# Editing a minibinder against the iron transporter FeoA

The target is FeoA from Dermacoccus, a small protein of the bacterial ferrous iron uptake system. The site takes in an exposed strand edge, the sheet face and loops beside it, and a neighboring helix.

Target sequence: MIAASRDDANAPKVRPMTTLDLLRPGSHATVVGFDASRCADAVLCRLRELGFREGEQIEVVRRAPMGDPMVFRVCDYELCLRRRDAGAIRVDVL

Starting binder, 92 residues: NEEEELEDALFNAAAEYVTAMNRGASRRVLRRLWRRVRRLARRLRRLIRRLRRRGGRRERPRYIYKLPPPDDPEVLVDIVIDDEEEEEEEEQ

Predicted starting complex, target first:
Amino acid sequence: MIAASRDDANAPKVRPMTTLDLLRPGSHATVVGFDASRCADAVLCRLRELGFREGEQIEVVRRAPMGDPMVFRVCDYELCLRRRDAGAIRVDVL
Amino acid sequence: NEEEELEDALFNAAAEYVTAMNRGASRRVLRRLWRRVRRLARRLRRLIRRLRRRGGRRERPRYIYKLPPPDDPEVLVDIVIDDEEEEEEEEQ
Repeated sequence: MIAASRDDANAPKVRPMTTLDLLRPGSHATVVGFDASRCADAVLCRLRELGFREGEQIEVVRRAPMGDPMVFRVCDYELCLRRRDAGAIRVDVL
Repeated sequence: NEEEELEDALFNAAAEYVTAMNRGASRRVLRRLWRRVRRLARRLRRLIRRLRRRGGRRERPRYIYKLPPPDDPEVLVDIVIDDEEEEEEEEQ
């Protein structure tokens, strides 16, 4: 299925590579990795501890009118993150 | 219902805070908005605890806000809204 987002607007869609910050409310996705260039290592470690691990399913619950912050449902809780921090999480859109 | 309204208020306060941060607002402004976020989080936590005590057993999502404090944008502070007991904090 096509899971492209605007980060790869002119790239081939060989593999759905997008980040969590680009998804619209109502989207569901699976974690496939992290982009450590997008935020501090300590933040990435904390996100993994909260349940953002490969294979984990995430729902995008809301996005503020200005686009930041966003709320996600993960591991039976709702988590609000800045868009910058969500941008470190690579996902496949379901 | 009252929980949904309070959660909406909390999210809107968080959005105002993050928007101000992205625009480079002063530390004084950011601290004021941050305190409002914290106050609403405490109110939501108290409401959720009260609802649990009434014996209504409902599956409760925990609400976690991971936001940087006004003084350090590279640190994420946990604002956890859960039915666990916590000390009340004074407003700043």

Every structure and binding outcome here comes from prediction rather than experiment. Each mutant is compared with the parent, meaning the best design so far. Residues belong to the binder unless marked as the target's or FeoA's.

## The first helix and the paired strand

The first mutant combines A14M and R62L. Ala14, on the first helix, grazes target Pro69, while Arg62, on the first strand, makes a backbone hydrogen bond to target Glu78. The binder is predicted to be far looser than the parent. Leu62 keeps that bond, but Met14 settles on target Cys80 as Phe11 loses target Pro69 and Cys80, so the methionine may be crowding its neighbor.

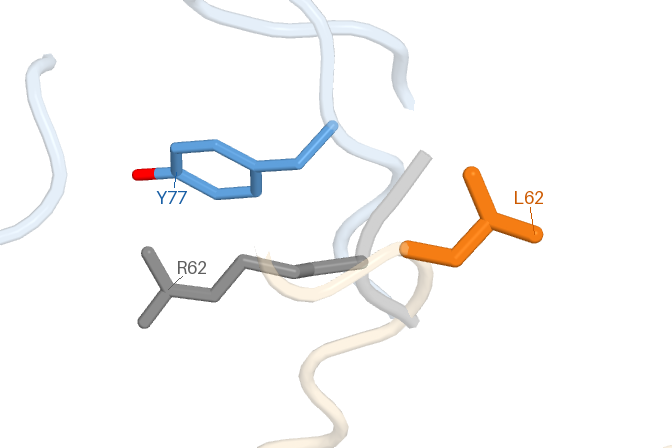
R62L beside target Tyr77, with the old side chain gray, the new one orange and the target blue. In every panel, a dashed line is a polar contact in that particular model; some don't hold up in repeat predictions, and the text doesn't count them.

Next come F11V, A15V and P68Q. Phe11 lies across target Arg62, Arg63, Ala64, Pro69, Val71 and Cys80; Ala15 skims that patch's edge, and Pro68 rests on target Arg82. This mutant is expected to bind far less avidly. No reliable pose emerges, perhaps partly because valine cannot cover what the ring did.

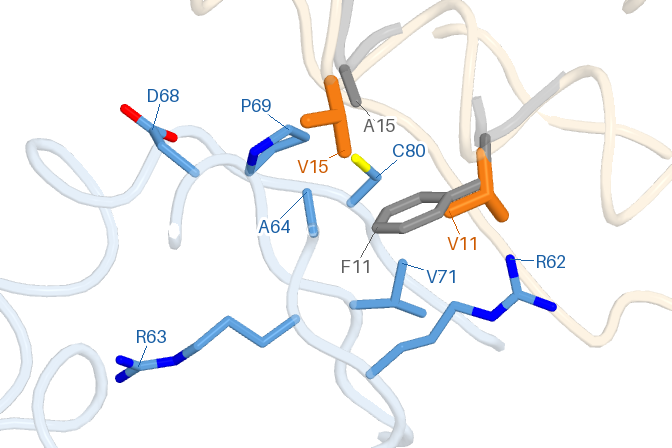
F11V and A15V laid onto the parent's pose, near target Arg62, Ala64, Pro69 and Val71.

E7Y, A15Y and T19M replace a glutamate near FeoA's like-charged Glu78 and two residues brushing the loop around its Asp68. When modeled, the complex is greatly destabilized. Tyr7 makes little contact, while Tyr15 and Met19 press into the loop. Phe11 loses target Cys80 and Val18 loses target Arg82, suggesting that the added bulk unseats the helix.

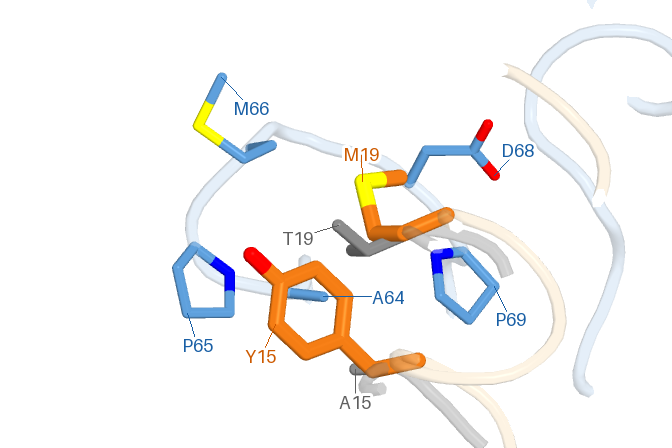
A15Y and T19M with target Ala64, Pro65, Met66, Asp68 and Pro69.

R62L, L67S and P68V alter the strand where Arg62 pairs with target Glu78 and where Pro68 and, faintly, Leu67 meet target Arg82. The prediction is a much weaker hit. The pose shifts, Ser67 and Val68 find no steady partner, and positions 62 and 64 each lose a backbone bond. Frayed strand pairing is a plausible cause.

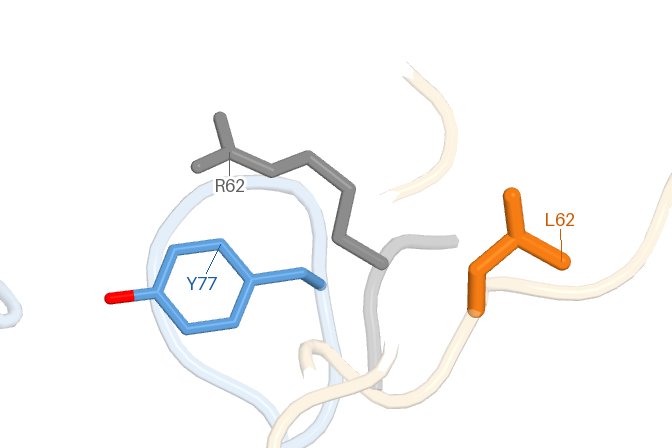
R62L next to target Tyr77.

F11N and V18H put polar groups in place of the broadly packed ring and a valine touching target Asp68, Pro69 and Arg82. Computed binding is far looser than the parent's. The binder has no dependable placement, which would fit the cost of burying polar groups where hydrocarbon sat.

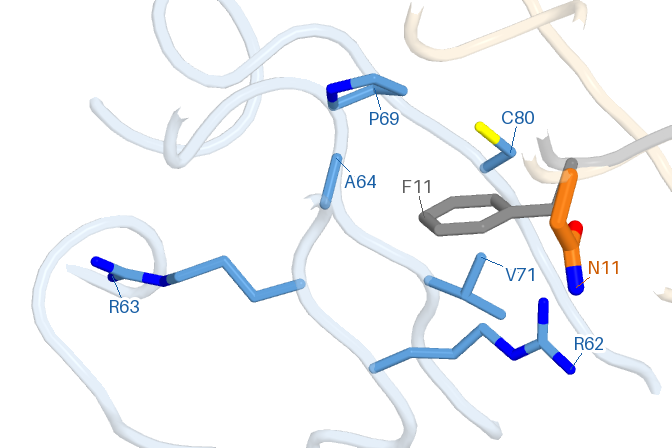
F11N overlaid on the parent's pose, with target Ala64, Pro69, Val71 and Cys80.

## The strands and the target's helix

I64N, P73Y and D78W change three contacts: Ile64 against target Tyr77 and Leu79, Pro73's backbone bond to target Arg82, and Asp78's salt bridge with target Arg46. The mutant is predicted to bind much less avidly. Without a trustworthy pose, the contacts cannot say which edit matters.

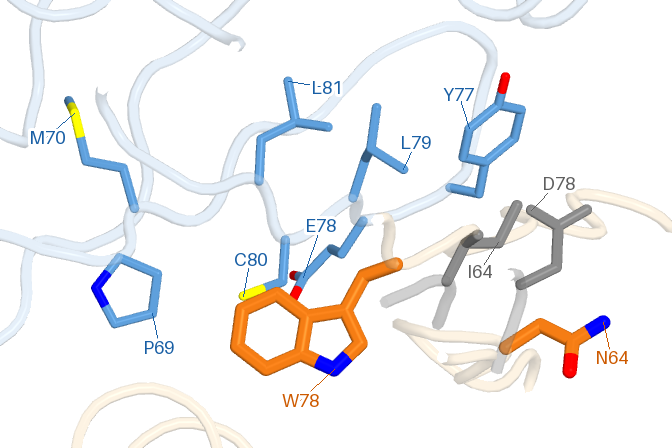
I64N and D78W placed on the parent's pose, with target Tyr77, Leu79 and Cys80.

F11N returns with P68R and L76A, replacing the ring, the proline on target Arg82, and a second-strand leucine on target Val43 and Asp85. The modeled complex is severely destabilized, and its pose is uncertain. Lost nonpolar packing and repulsion between arginines could both contribute.

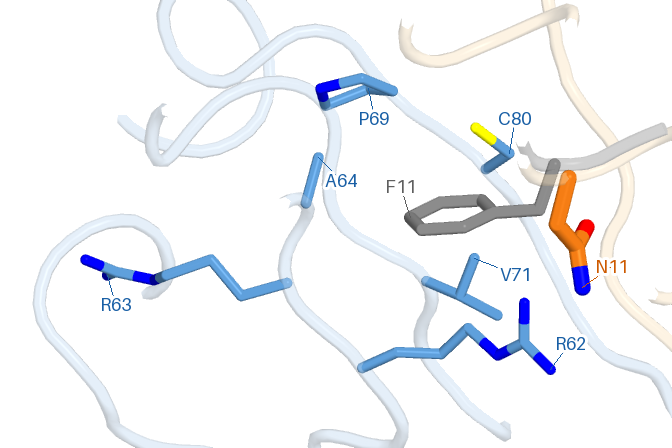
F11N superimposed on the parent's pose, near target Arg62, Pro69 and Val71.

Y63Q, I64T and K66R all sit on the first strand. Tyr63 touches target Glu78, Ile64 touches target Tyr77 and Leu79, and Lys66 lies on target Leu50 and Leu81, near FeoA's positive Arg46. This is a weaker predicted hit. The backbone bonds survive, which may limit the damage, but Gln63 hardly makes contact, Thr64 offers less hydrocarbon, and Arg66 keeps the charge conflict.

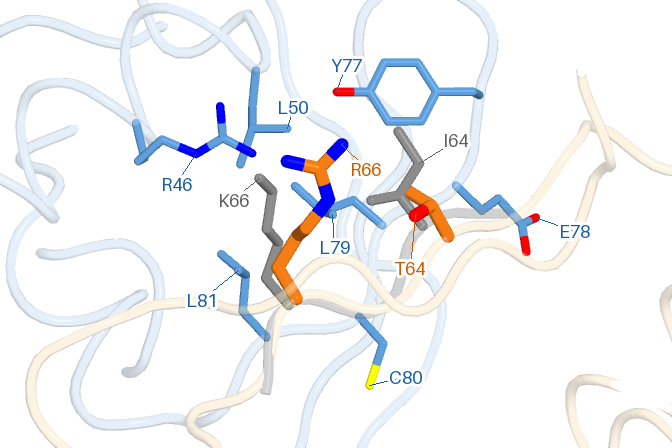
K66R and I64T with target Arg46, Leu50, Tyr77, Leu79 and Leu81.

T19L, K66L and L76P replace the threonine skimming target Met66, that same lysine, and the leucine on target Val43 and Asp85. The binder is predicted to be tighter than the parent, and all three edits carry forward. Leu19 packs against target Met66, Pro76 retains target Val43, and Leu66 nestles among target Arg46, Leu47 and Leu81. Trading a repelled charge for nonpolar packing is an appealing explanation, though no mutant isolates it.

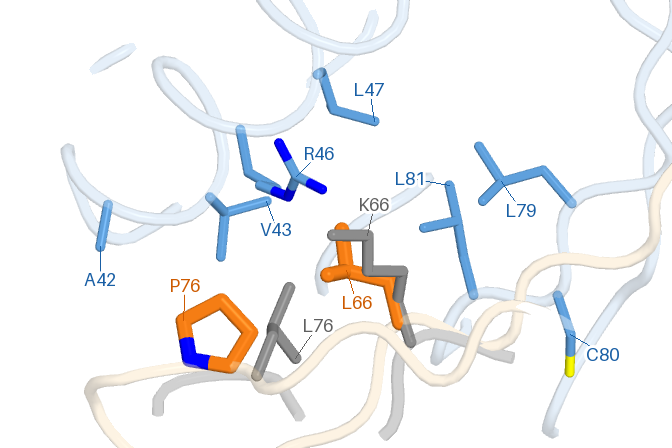
K66L and L76P with target Ala42, Val43, Arg46, Leu47 and Leu81.

## The sheet face under the binder's helix

On this new parent, F11A and M21D swap out the ring and a methionine grazing target Arg82. The mutant is expected to bind far less avidly. Asp21 forms a salt bridge with that arginine, but Ala11 only brushes target Arg62. Apparently the ion pair cannot make up for the vacated patch.

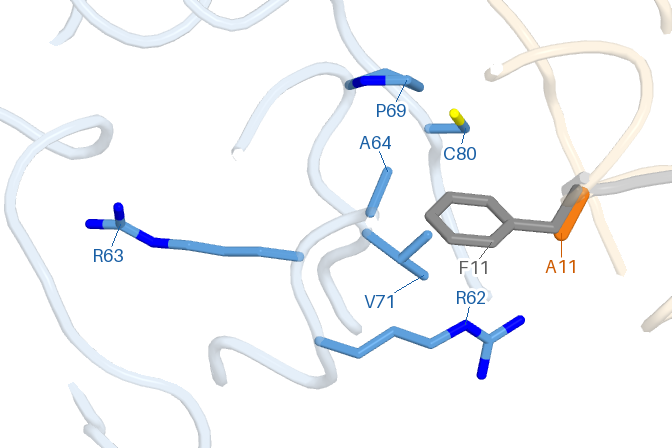
F11A over target Arg62, Ala64, Pro69, Val71 and Cys80.

D8E lengthens an aspartate salt-bridged to target Arg62, and E74L replaces a loop glutamate just reaching target Ala40. When modeled, the complex is essentially unaffected, so the parent stays. Glu8 loses the bridge and Leu74 remains peripheral, suggesting that neither contact carries much weight here.

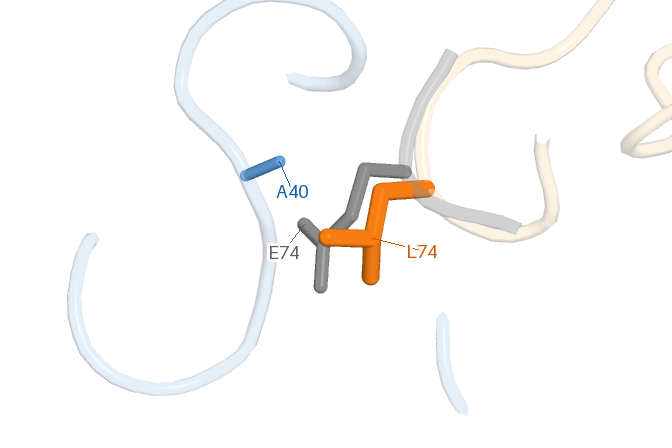
E74L near target Ala40.

F11W, A14S and L67F change the ring and two residues lightly touching target Pro69 and Arg82, respectively. The result is a far weaker predicted hit. Trp11 keeps the same partners and Phe67 adds target Pro69, Cys80 and Leu81, while Asp8 loses its bridge. The contacts don't explain so large a drop.

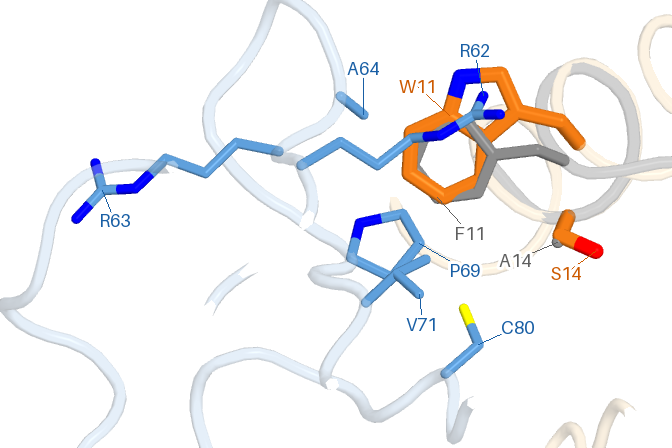
F11W and A14S with target Arg62, Pro69, Val71 and Cys80.

F11K puts a charge at the ring's position, and P76L reverts the proline on target Val43. Binding is computed to be far looser. Leu76 regains target Asp85, and Lys11 bridges to target Glu78. However, the lysine leaves most of the patch bare and sits near FeoA's positive Arg62, which probably outweighs those gains.

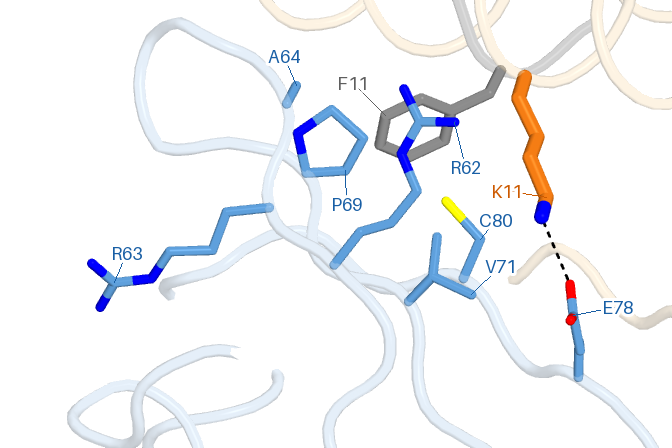
F11K with target Arg62, Val71 and Glu78.

## The strand's ends and the flanking surfaces

P61I and P69K change the loop prolines bracketing the first strand. Pro61 grazes target Asp76, and Pro69 has no steady contact. The mutant is predicted to bind more avidly and becomes the parent, with both edits kept. Ile61 lies against target Arg73 and Glu78, the binder's Arg62 gains a salt bridge to target Asp76, and Lys69 finds no lasting partner. The interface seems to extend along the strand, although the two edits are not tested separately.

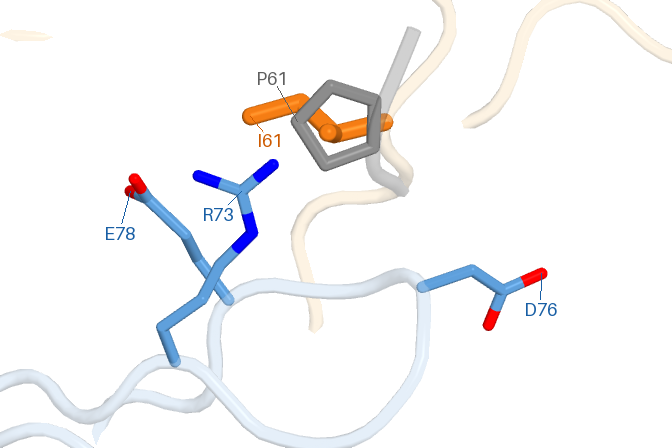
P61I with target Arg73, Asp76 and Glu78.

V18W, R62N and L66M replace the valine on target Asp68 and Pro69, the newly bridging arginine, and the leucine against FeoA's helix. The modeled complex is destabilized. Trp18 reaches target Arg82 as Pro68 loses it, Asn62 keeps only the backbone bond to target Glu78, and Met66 trades target Leu47 for Leu79. Losing the hold on target Asp76 may be part of the cost.

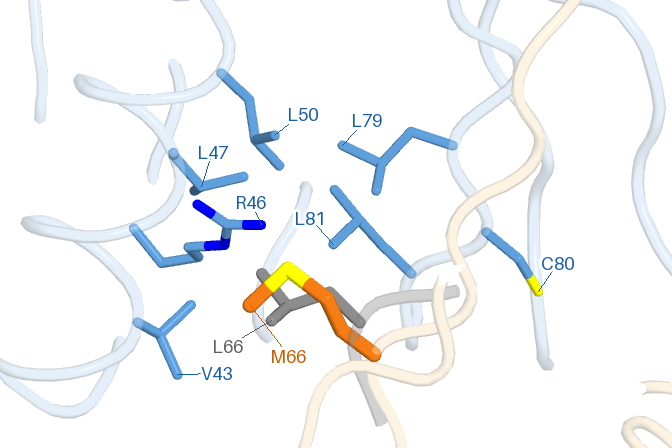
L66M among target Arg46, Leu47, Leu79 and Leu81.

F11V, L19F and E74V alter the ring, the leucine on target Met66, and a glutamate that now bridges to target Arg84. The prediction is a weaker hit. Phe19 keeps its partner, but Val11 covers only target Arg62 and Ala64, and Val74 cannot form the bridge. Either loss could account for it.

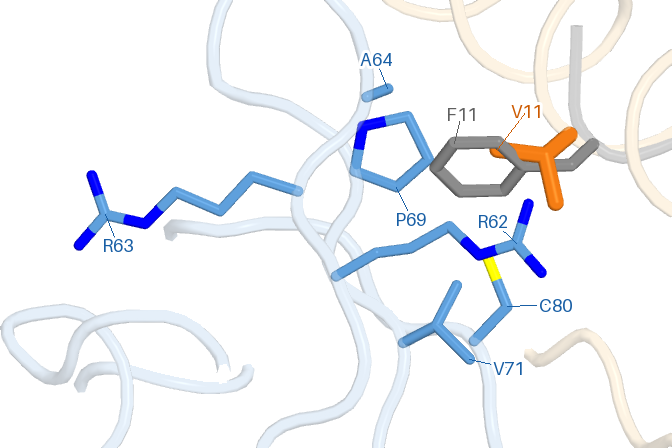
F11V against target Arg62, Ala64, Pro69 and Val71.

F11S and R23F replace the ring and a helix arginine skimming target Met66. This binder is expected to be looser than the parent. Ser11 only grazes target Arg62 and Val71, Phe23 has no steady contact, and the bridge to target Asp76 disappears. The uncovered patch is again a likely contributor.

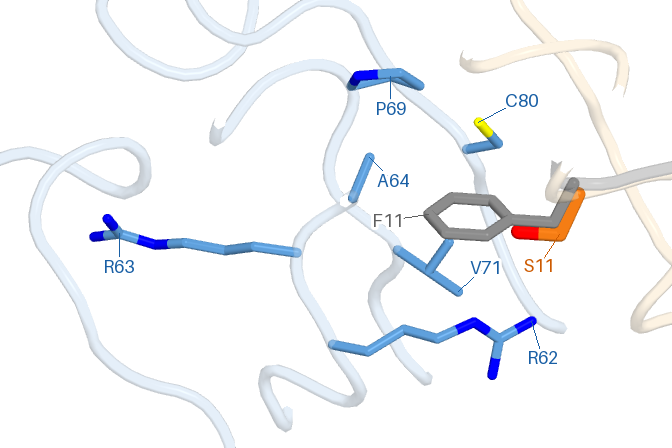
F11S with target Arg62, Pro69, Val71 and Cys80.

## The whole interface

The best design carries T19L, P61I, K66L, P69K and L76P. It is predicted to bind far better than the starting binder, with a confidently modeled interface.

Final sequence: NEEEELEDALFNAAAEYVLAMNRGASRRVLRRLWRRVRRLARRLRRLIRRLRRRGGRRERIRYIYLLPKPDDPEVPVDIVIDDEEEEEEEEQ

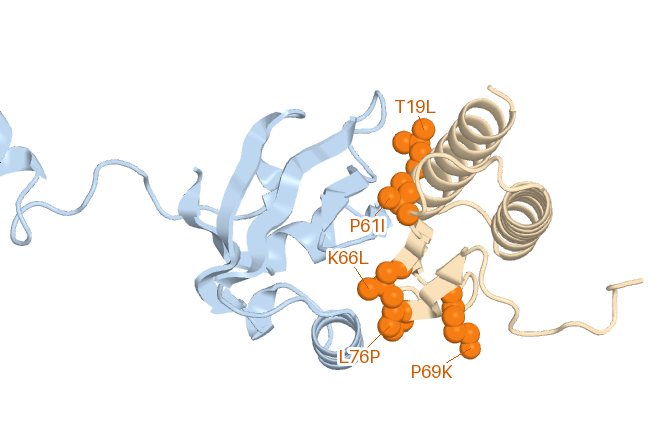
The final complex, with the target pale blue, the binder pale orange and the side chains changed from the start as orange spheres.

The predictions favor a binder that pairs its strand backbone, at positions 62, 64 and 66, with target Asp76, Glu78 and Cys80, and lays a helix across the adjacent sheet. On that helix they favor phenylalanine at 11 and modest aliphatic side chains at 18 and 19. Every mutant replacing Phe11 fares worse, though each also carries other edits.

Along the strand, the favored design has nonpolar Ile61, Ile64, Leu66 and Pro68, with Pro76 nearby against FeoA's helix. Complementary charges surround this packing: Arg62 for target Asp76, Asp78 for target Arg46 and, less certainly needed, Glu74 for target Arg84.

The predictions argue against small or polar residues at 11, extra bulk around it at 14, 15 or 67, positive charge at 66, and edits that disturb the strand pairing.